Q: The target is a glutaredoxin domain-containing protein from an unclassified Alteromonas.

Target sequence: MLHIYGYKGCHYCELAQEFLTAKGLPYKYYDIKSPQQKDKLDFIKDQGFTSVPQVYLDDKHIGGYNDLYSAVMLGSISK

Starting minibinder: MSDIEEFIRKASSSELRRLKKDLIRIFNRNTPGAEFYIDDEDSKDRDKDPDSADYKRKFEIHRQITKMFTYILDKIKERLRELERKQ

The two are predicted to dock like this:
């Protein structure tokens, strides 16, 4: 399961979602600036990240938008 | 039929694998660290206002580049599958 950590207004977070949708790859999206998602914001900051998107495949950190794109197009995700 | 699509149709498996890797490398270099900062104090440089006309134009350009690269890379992958069946 792919997990995208982002927030509303982040255009590269939107690009990541559009890309995965176009590829038919399921994902969950977390708006880390939502009050209900404070635990997600804390998680990302505790990992040392200062930017979004941040993408995980289950427990594995894939990276940001470019890392996700490369992993999918090289065949590393959802074969 | 575009020149790149004709090349893909005629190319060898090794040429296509090389082209695929090179295109992904070019994509990553021309869309470096596409990221949005979590805290405002970390936003020091050019991506300051997501509502500005300049930022919206840059975003739309990246969207179109992504579509172009994905289209070509998908064509390469389909052709590689065809060639593998013939070998």

A: All structures and outcomes here are computed, and no statement about binding has been checked by experiment.

Q: Is the K20R/F27H/F36D mutant predicted to bind worse than the starting design?

A: No, better, so it becomes the reference, the design that later mutations build on. R20 reaches the target's L74, whereas lysine only grazed M73. H27 keeps the phenylalanine's contact with target Y69 but loses Y65. In the binder's loop, D36 gives up target Y7 while retaining C10 and a backbone hydrogen bond to V52. No single mutation can be credited.

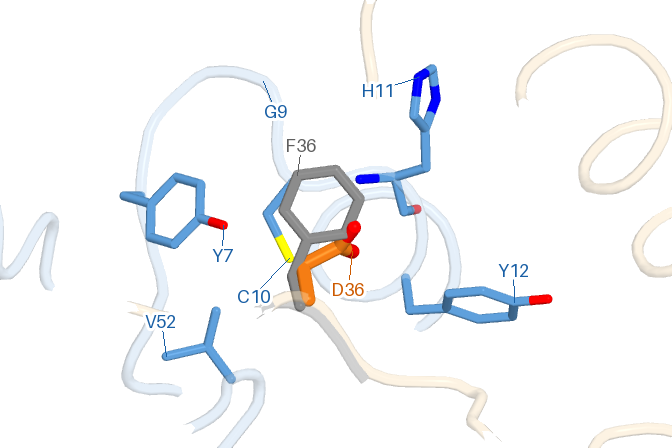
F36D near target Y7, C10 and V52, with the old side chain gray, the new one orange and target residues blue. The close-ups each come from a single predicted structure, whose polar contacts are dashed; the text follows the consensus of the predictions, so the two can differ.

Q: Does K21R/E35G/H62E reduce the predicted affinity?

A: No, it stays about the same, and the reference stands. Position 21 makes no steady contact either way. G35 loses the hydrogen bond to target S51, while E62 keeps the histidine's bond to target Y12 and adds one to H11. The loss and gain may offset each other, or both may matter little.

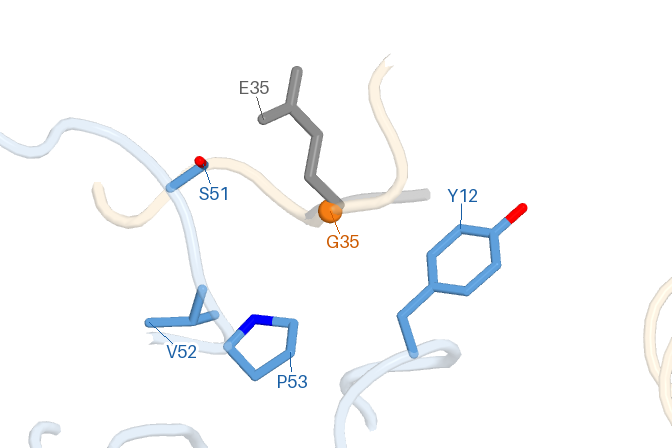
E35G beside target Y12, S51, V52 and P53.

Q: Does modelled binding survive N28H/T66I/T70L intact?

A: No, it weakens sharply, and the mutant has no reliable placement on the target. In the reference, N28 hydrogen-bonds to target N66 and S70, T66 to target Y65, and T70 to target Y69. Disturbing these polar contacts together plausibly explains the result, though the blame cannot be divided.

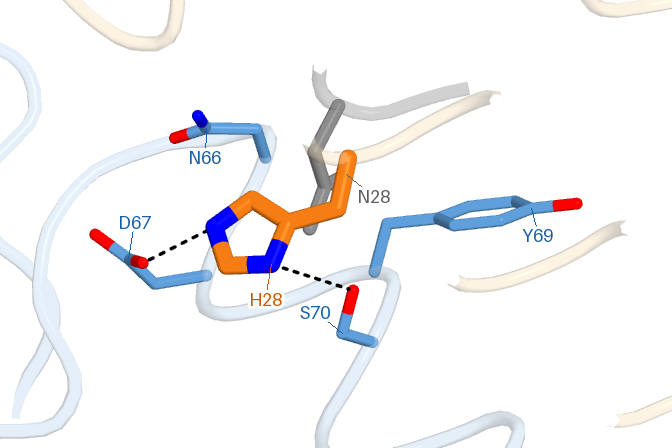
N28H with target N66, D67, Y69 and S70.

Q: Is F69P predicted to be a worse binder than the reference?

A: Yes, it is worse. Either residue only brushes the target's Y69, but the binder's neighboring T70 loses its backbone hydrogen bond to that tyrosine. Proline lacks an amide hydrogen and probably distorts this helix.

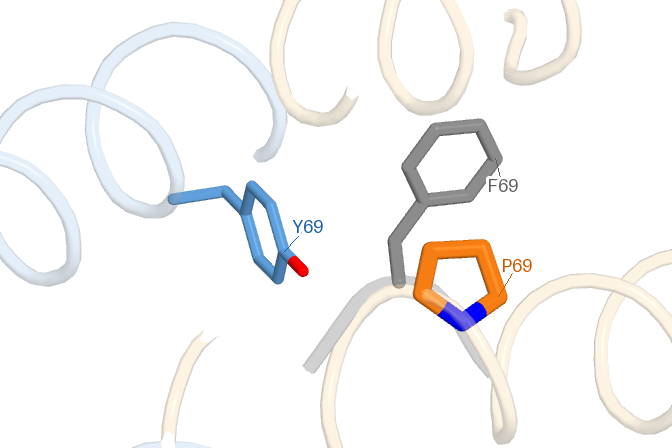
F69P beside target Y69.

Q: Does A34G lower the computed affinity?

A: No, it leaves it about as is. Alanine rests against target Y12 and Y65, while glycine only skims them, and the binder's D36 gains a hydrogen bond to the Y12 backbone. The methyl group seems dispensable, but the reference stays.

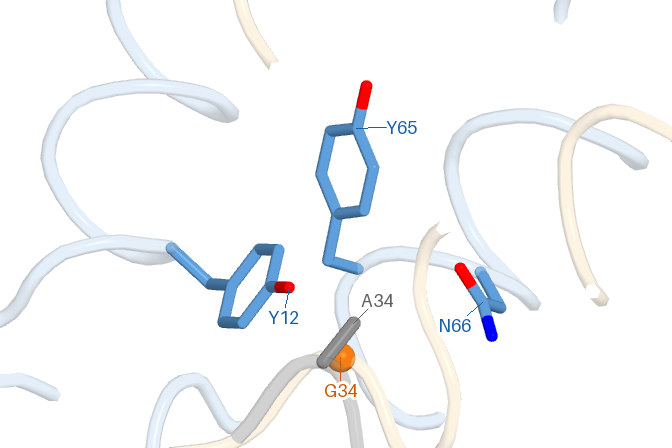
A34G with target Y12, Y65 and N66.

Q: Does predicted binding hold up with T66V?

A: Yes, it is essentially intact. Valine cannot make the threonine's hydrogen bond to target Y65 and sits more loosely against target Y69. The binder's H27 now bonds to Y65, which may compensate.

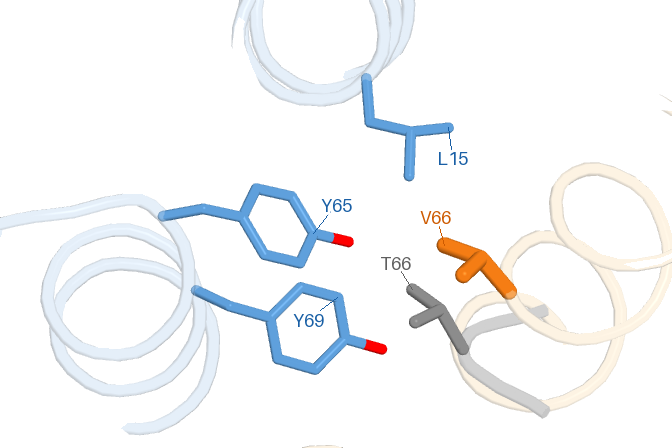
T66V near target L15, Y65 and Y69.

Q: Is the Y55A mutant expected to bind less well?

A: No, it is about equivalent. The tyrosine lies against target H11, and alanine makes no lasting contact. That packing apparently contributes little in this reference.

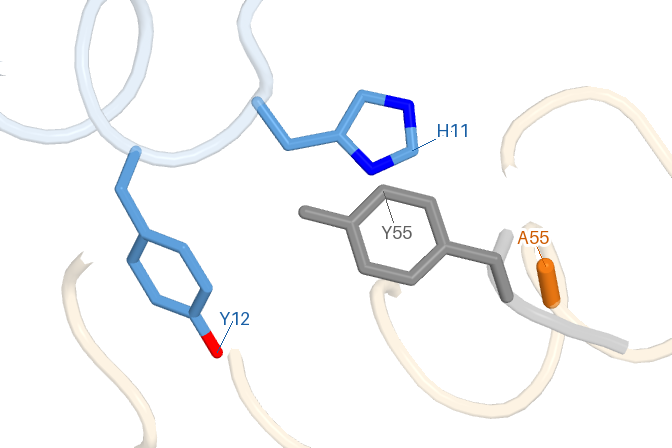
Y55A near target H11 and Y12.

Q: Does D39G cost any predicted affinity?

A: No, it is roughly unchanged, although this loop residue loses its salt bridge to target K45. Surface charge pairs often add little because water competes for both partners, which may apply here.

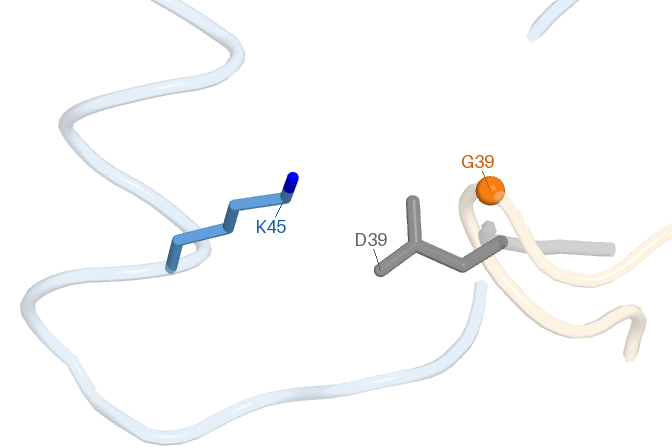
D39G beside target K45.

Q: Does modelled binding come through Y37H intact?

A: Yes, it is about level. Histidine loses the tyrosine's packing on target S51 but keeps the backbone hydrogen bond to target Y7, which needs no particular side chain.

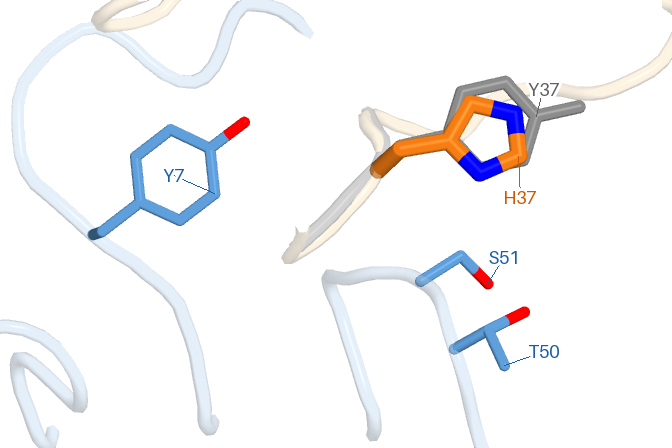
Y37H with target Y7, T50 and S51.

Q: Is A34G/D42A/T66M predicted to bind worse than the reference?

A: No, it binds better in the model and becomes the new reference. M66 trades the threonine's bond to target Y65 for packing against target L15, E18 and F19, a largely nonpolar patch suited to a long, flexible side chain. G34 loosens contact with target Y12 and Y65, and position 42 has no steady contact before or after. Since A34G alone is neutral, methionine is the likeliest contributor, but it is not tested separately.

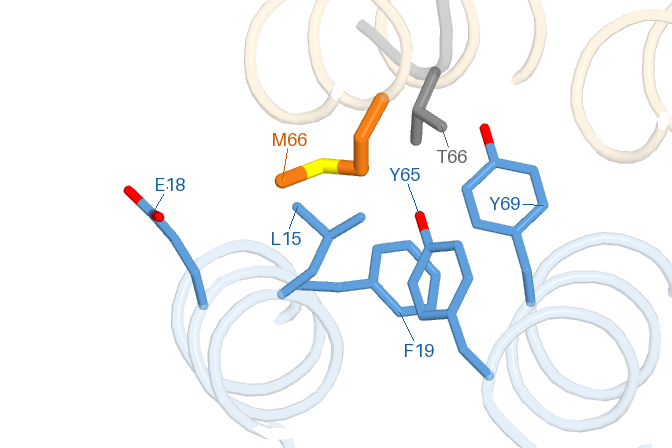
T66M among target L15, E18, F19, Y65 and Y69.

Q: Does E35R/T70V/L73Y reduce the expected affinity?

A: Yes, greatly. R35 still touches target S51 but no longer hydrogen-bonds to it. V70 gains target F19 while losing the threonine's hydrogen bonds to target Y69. Y73 bonds to the target's M73 backbone but loses the leucine's packing on Y69, and the binder's R20 leaves target L74. The weaker hold around Y69 is a plausible cause.

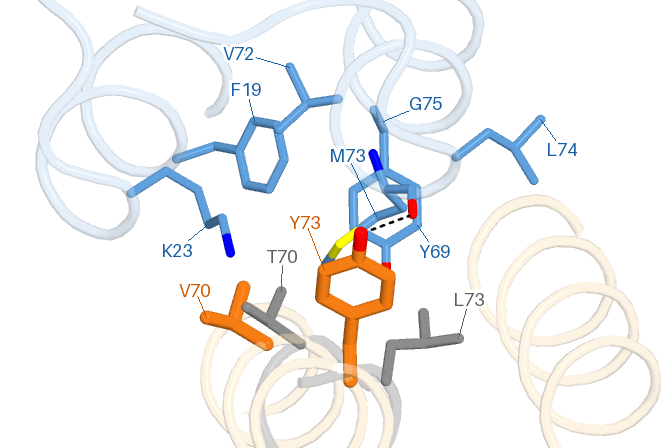
T70V/L73Y near target F19, K23, Y69, M73 and L74.

Q: Does predicted binding survive K21R on its own?

A: Yes, it is about the same. Neither lysine nor arginine steadily contacts the target, and the swap preserves the positive charge.

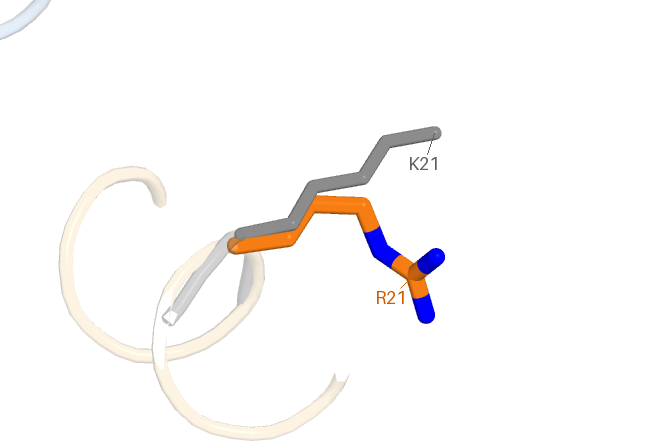
K21R, with no target residue close enough to draw.

Q: Is E35G alone worse at binding in the model?

A: No, it is about equivalent. The glutamate's hydrogen bond and packing with target S51 disappear, and glycine merely grazes target V52. The S51 contact therefore looks optional.

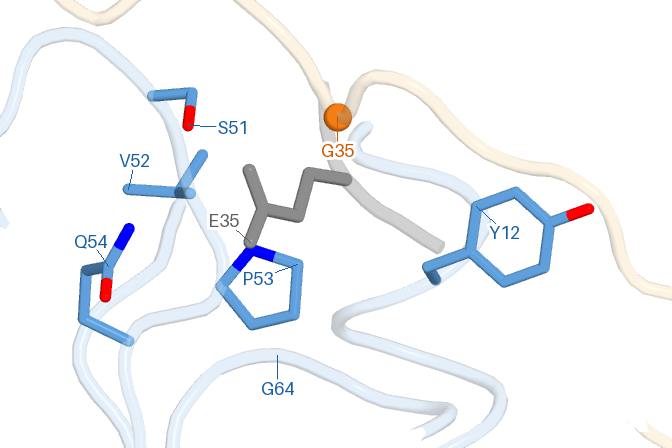
E35G near target S51, V52 and P53.

Q: Does N30L lower the predicted affinity?

A: No, it raises it, and this mutant becomes the reference. Neither residue makes steady target contact, and the binder even loses the hydrogen bonds from P32 to target Y12 and from E35 to target S51. The contacts do not explain the gain. Leucine favors helices more than asparagine does, so it may steady the helix leading into the loop.

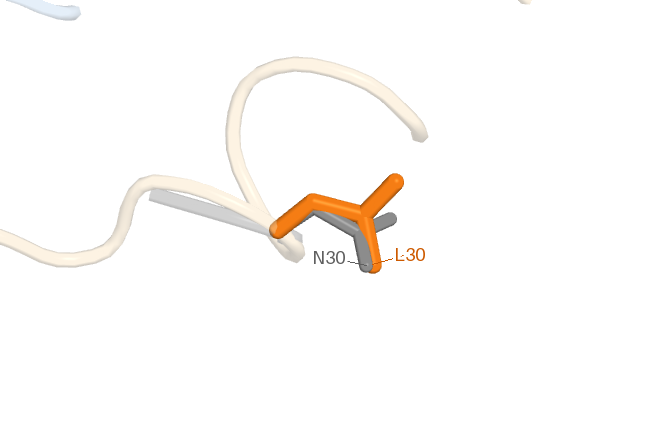
N30L, with no target residue near enough to show.

Q: Does computed binding remain intact with I24V?

A: No, it weakens. Isoleucine packs against target S70, M73 and L74. Valine, one carbon shorter, keeps S70 and L74 and touches Y69 but loses M73, suggesting that it fills this hydrophobic patch less well.

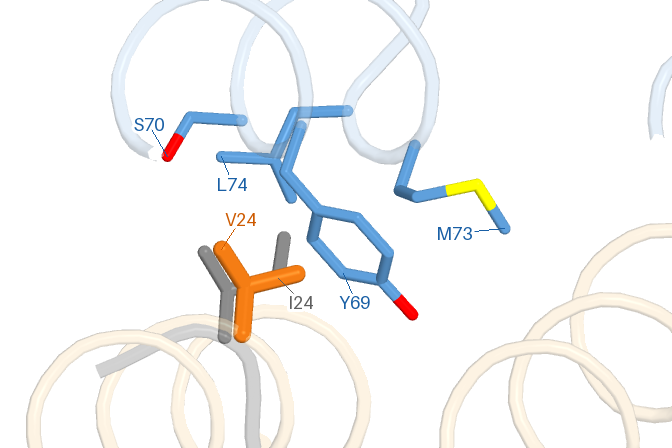
I24V against target Y69, S70, M73 and L74.

Q: Is H62W predicted to bind worse than the reference?

A: Yes, far worse. Histidine hydrogen-bonds to target H11 and Y12, while tryptophan makes no steady contact, and the binder's Y55 loses its bond to target E14. Glutamate also bonds to H11 and Y12 in an earlier neutral mutant, so the site seems to suit a polar partner of modest size.

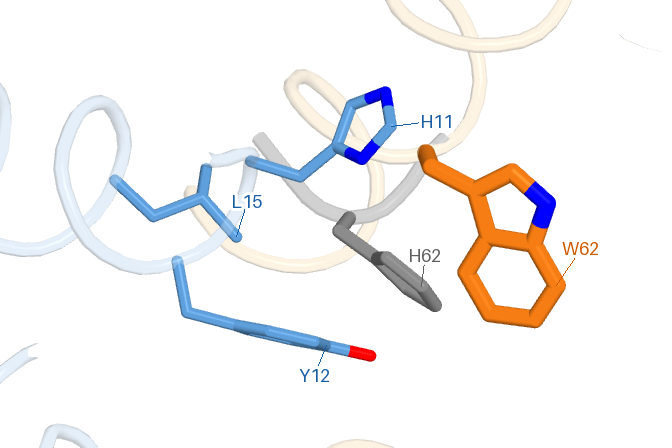
H62W near target H11, Y12 and L15.

Q: Does I38V/Y55K/K58P reduce the modelled affinity?

A: Yes, by a lot. V38 largely loses the isoleucine's contact with target T50. In this reference Y55 packs on target G9, H11 and E14 and hydrogen-bonds to E14, all of which lysine forfeits. P58 removes only a faint contact with target H11, but it puts proline in a helix, and the binder's F59 loses target E14 and E18. Helix distortion is plausible, though no mutation is isolated.

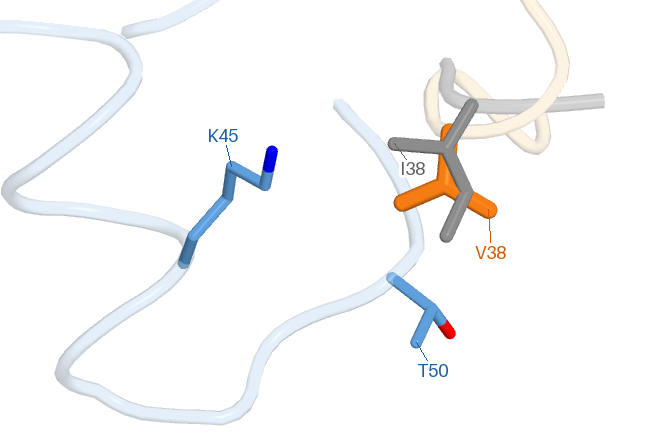
I38V near target K45 and T50.

Q: Does predicted binding survive L73F intact?

A: No, it weakens severely. Leucine packs on both Y69 and M73 of the target, whereas phenylalanine keeps only M73, and the binder's R20 loses target L74. The same losses accompany tyrosine at this position, suggesting that an aromatic ring fits poorly.

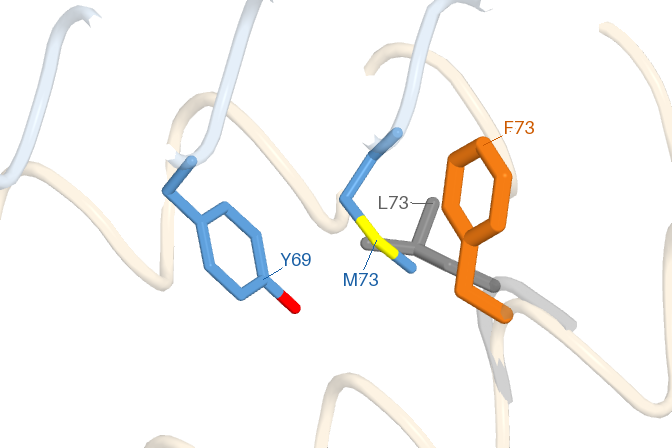
L73F beside target Y69 and M73.

Q: Which design is best overall?

A: The one carrying K20R/F27H/N30L/A34G/F36D/D42A/T66M. It is predicted to bind far better than the start, with a confidently modelled interface.

Final sequence: MSDIEEFIRKASSSELRRLRKDLIRIHNRLTPGGEDYIDDEASKDRDKDPDSADYKRKFEIHRQIMKMFTYILDKIKERLRELERKQ

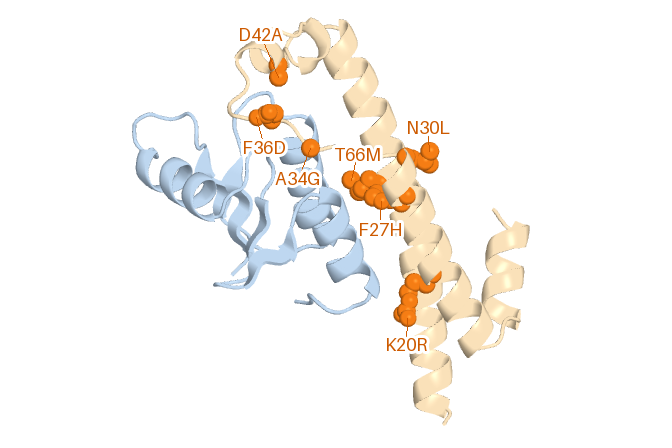
The final complex, with the target pale blue, the binder pale orange and side chains that differ from the start as orange spheres.

Q: What does this target want from a binder?

A: The predictions favor closely fitted aliphatic side chains around the target's Y69, M73 and L74: isoleucine at binder position 24 and leucine at 73, with R20 reaching L74. They also favor histidine or a similarly modest polar residue at 62, facing target H11 and Y12, and a helix-friendly leucine at 30. Methionine at 66 appears to suit the target's L15 and F19, next to the patch covered by binder Y55 and F59.

The best model also has hydrogen bonds from binder H27 to target Y65, N28 to N66 and S70, and T70 to Y69, though their individual worth is untested. The binder's loop pairs its backbone with target T50 and V52. In that model binder Y37 packs extensively around target Y7, I44 and F49, so its earlier tolerance of histidine may no longer hold.

Binder positions 21, 34, 35 and 39 look forgiving. The predictions disfavor valine at 24, aromatic rings at 73, tryptophan at 62, proline within the helix spanning 55 to 74, and replacing the polar residues at 28, 66 and 70 all at once.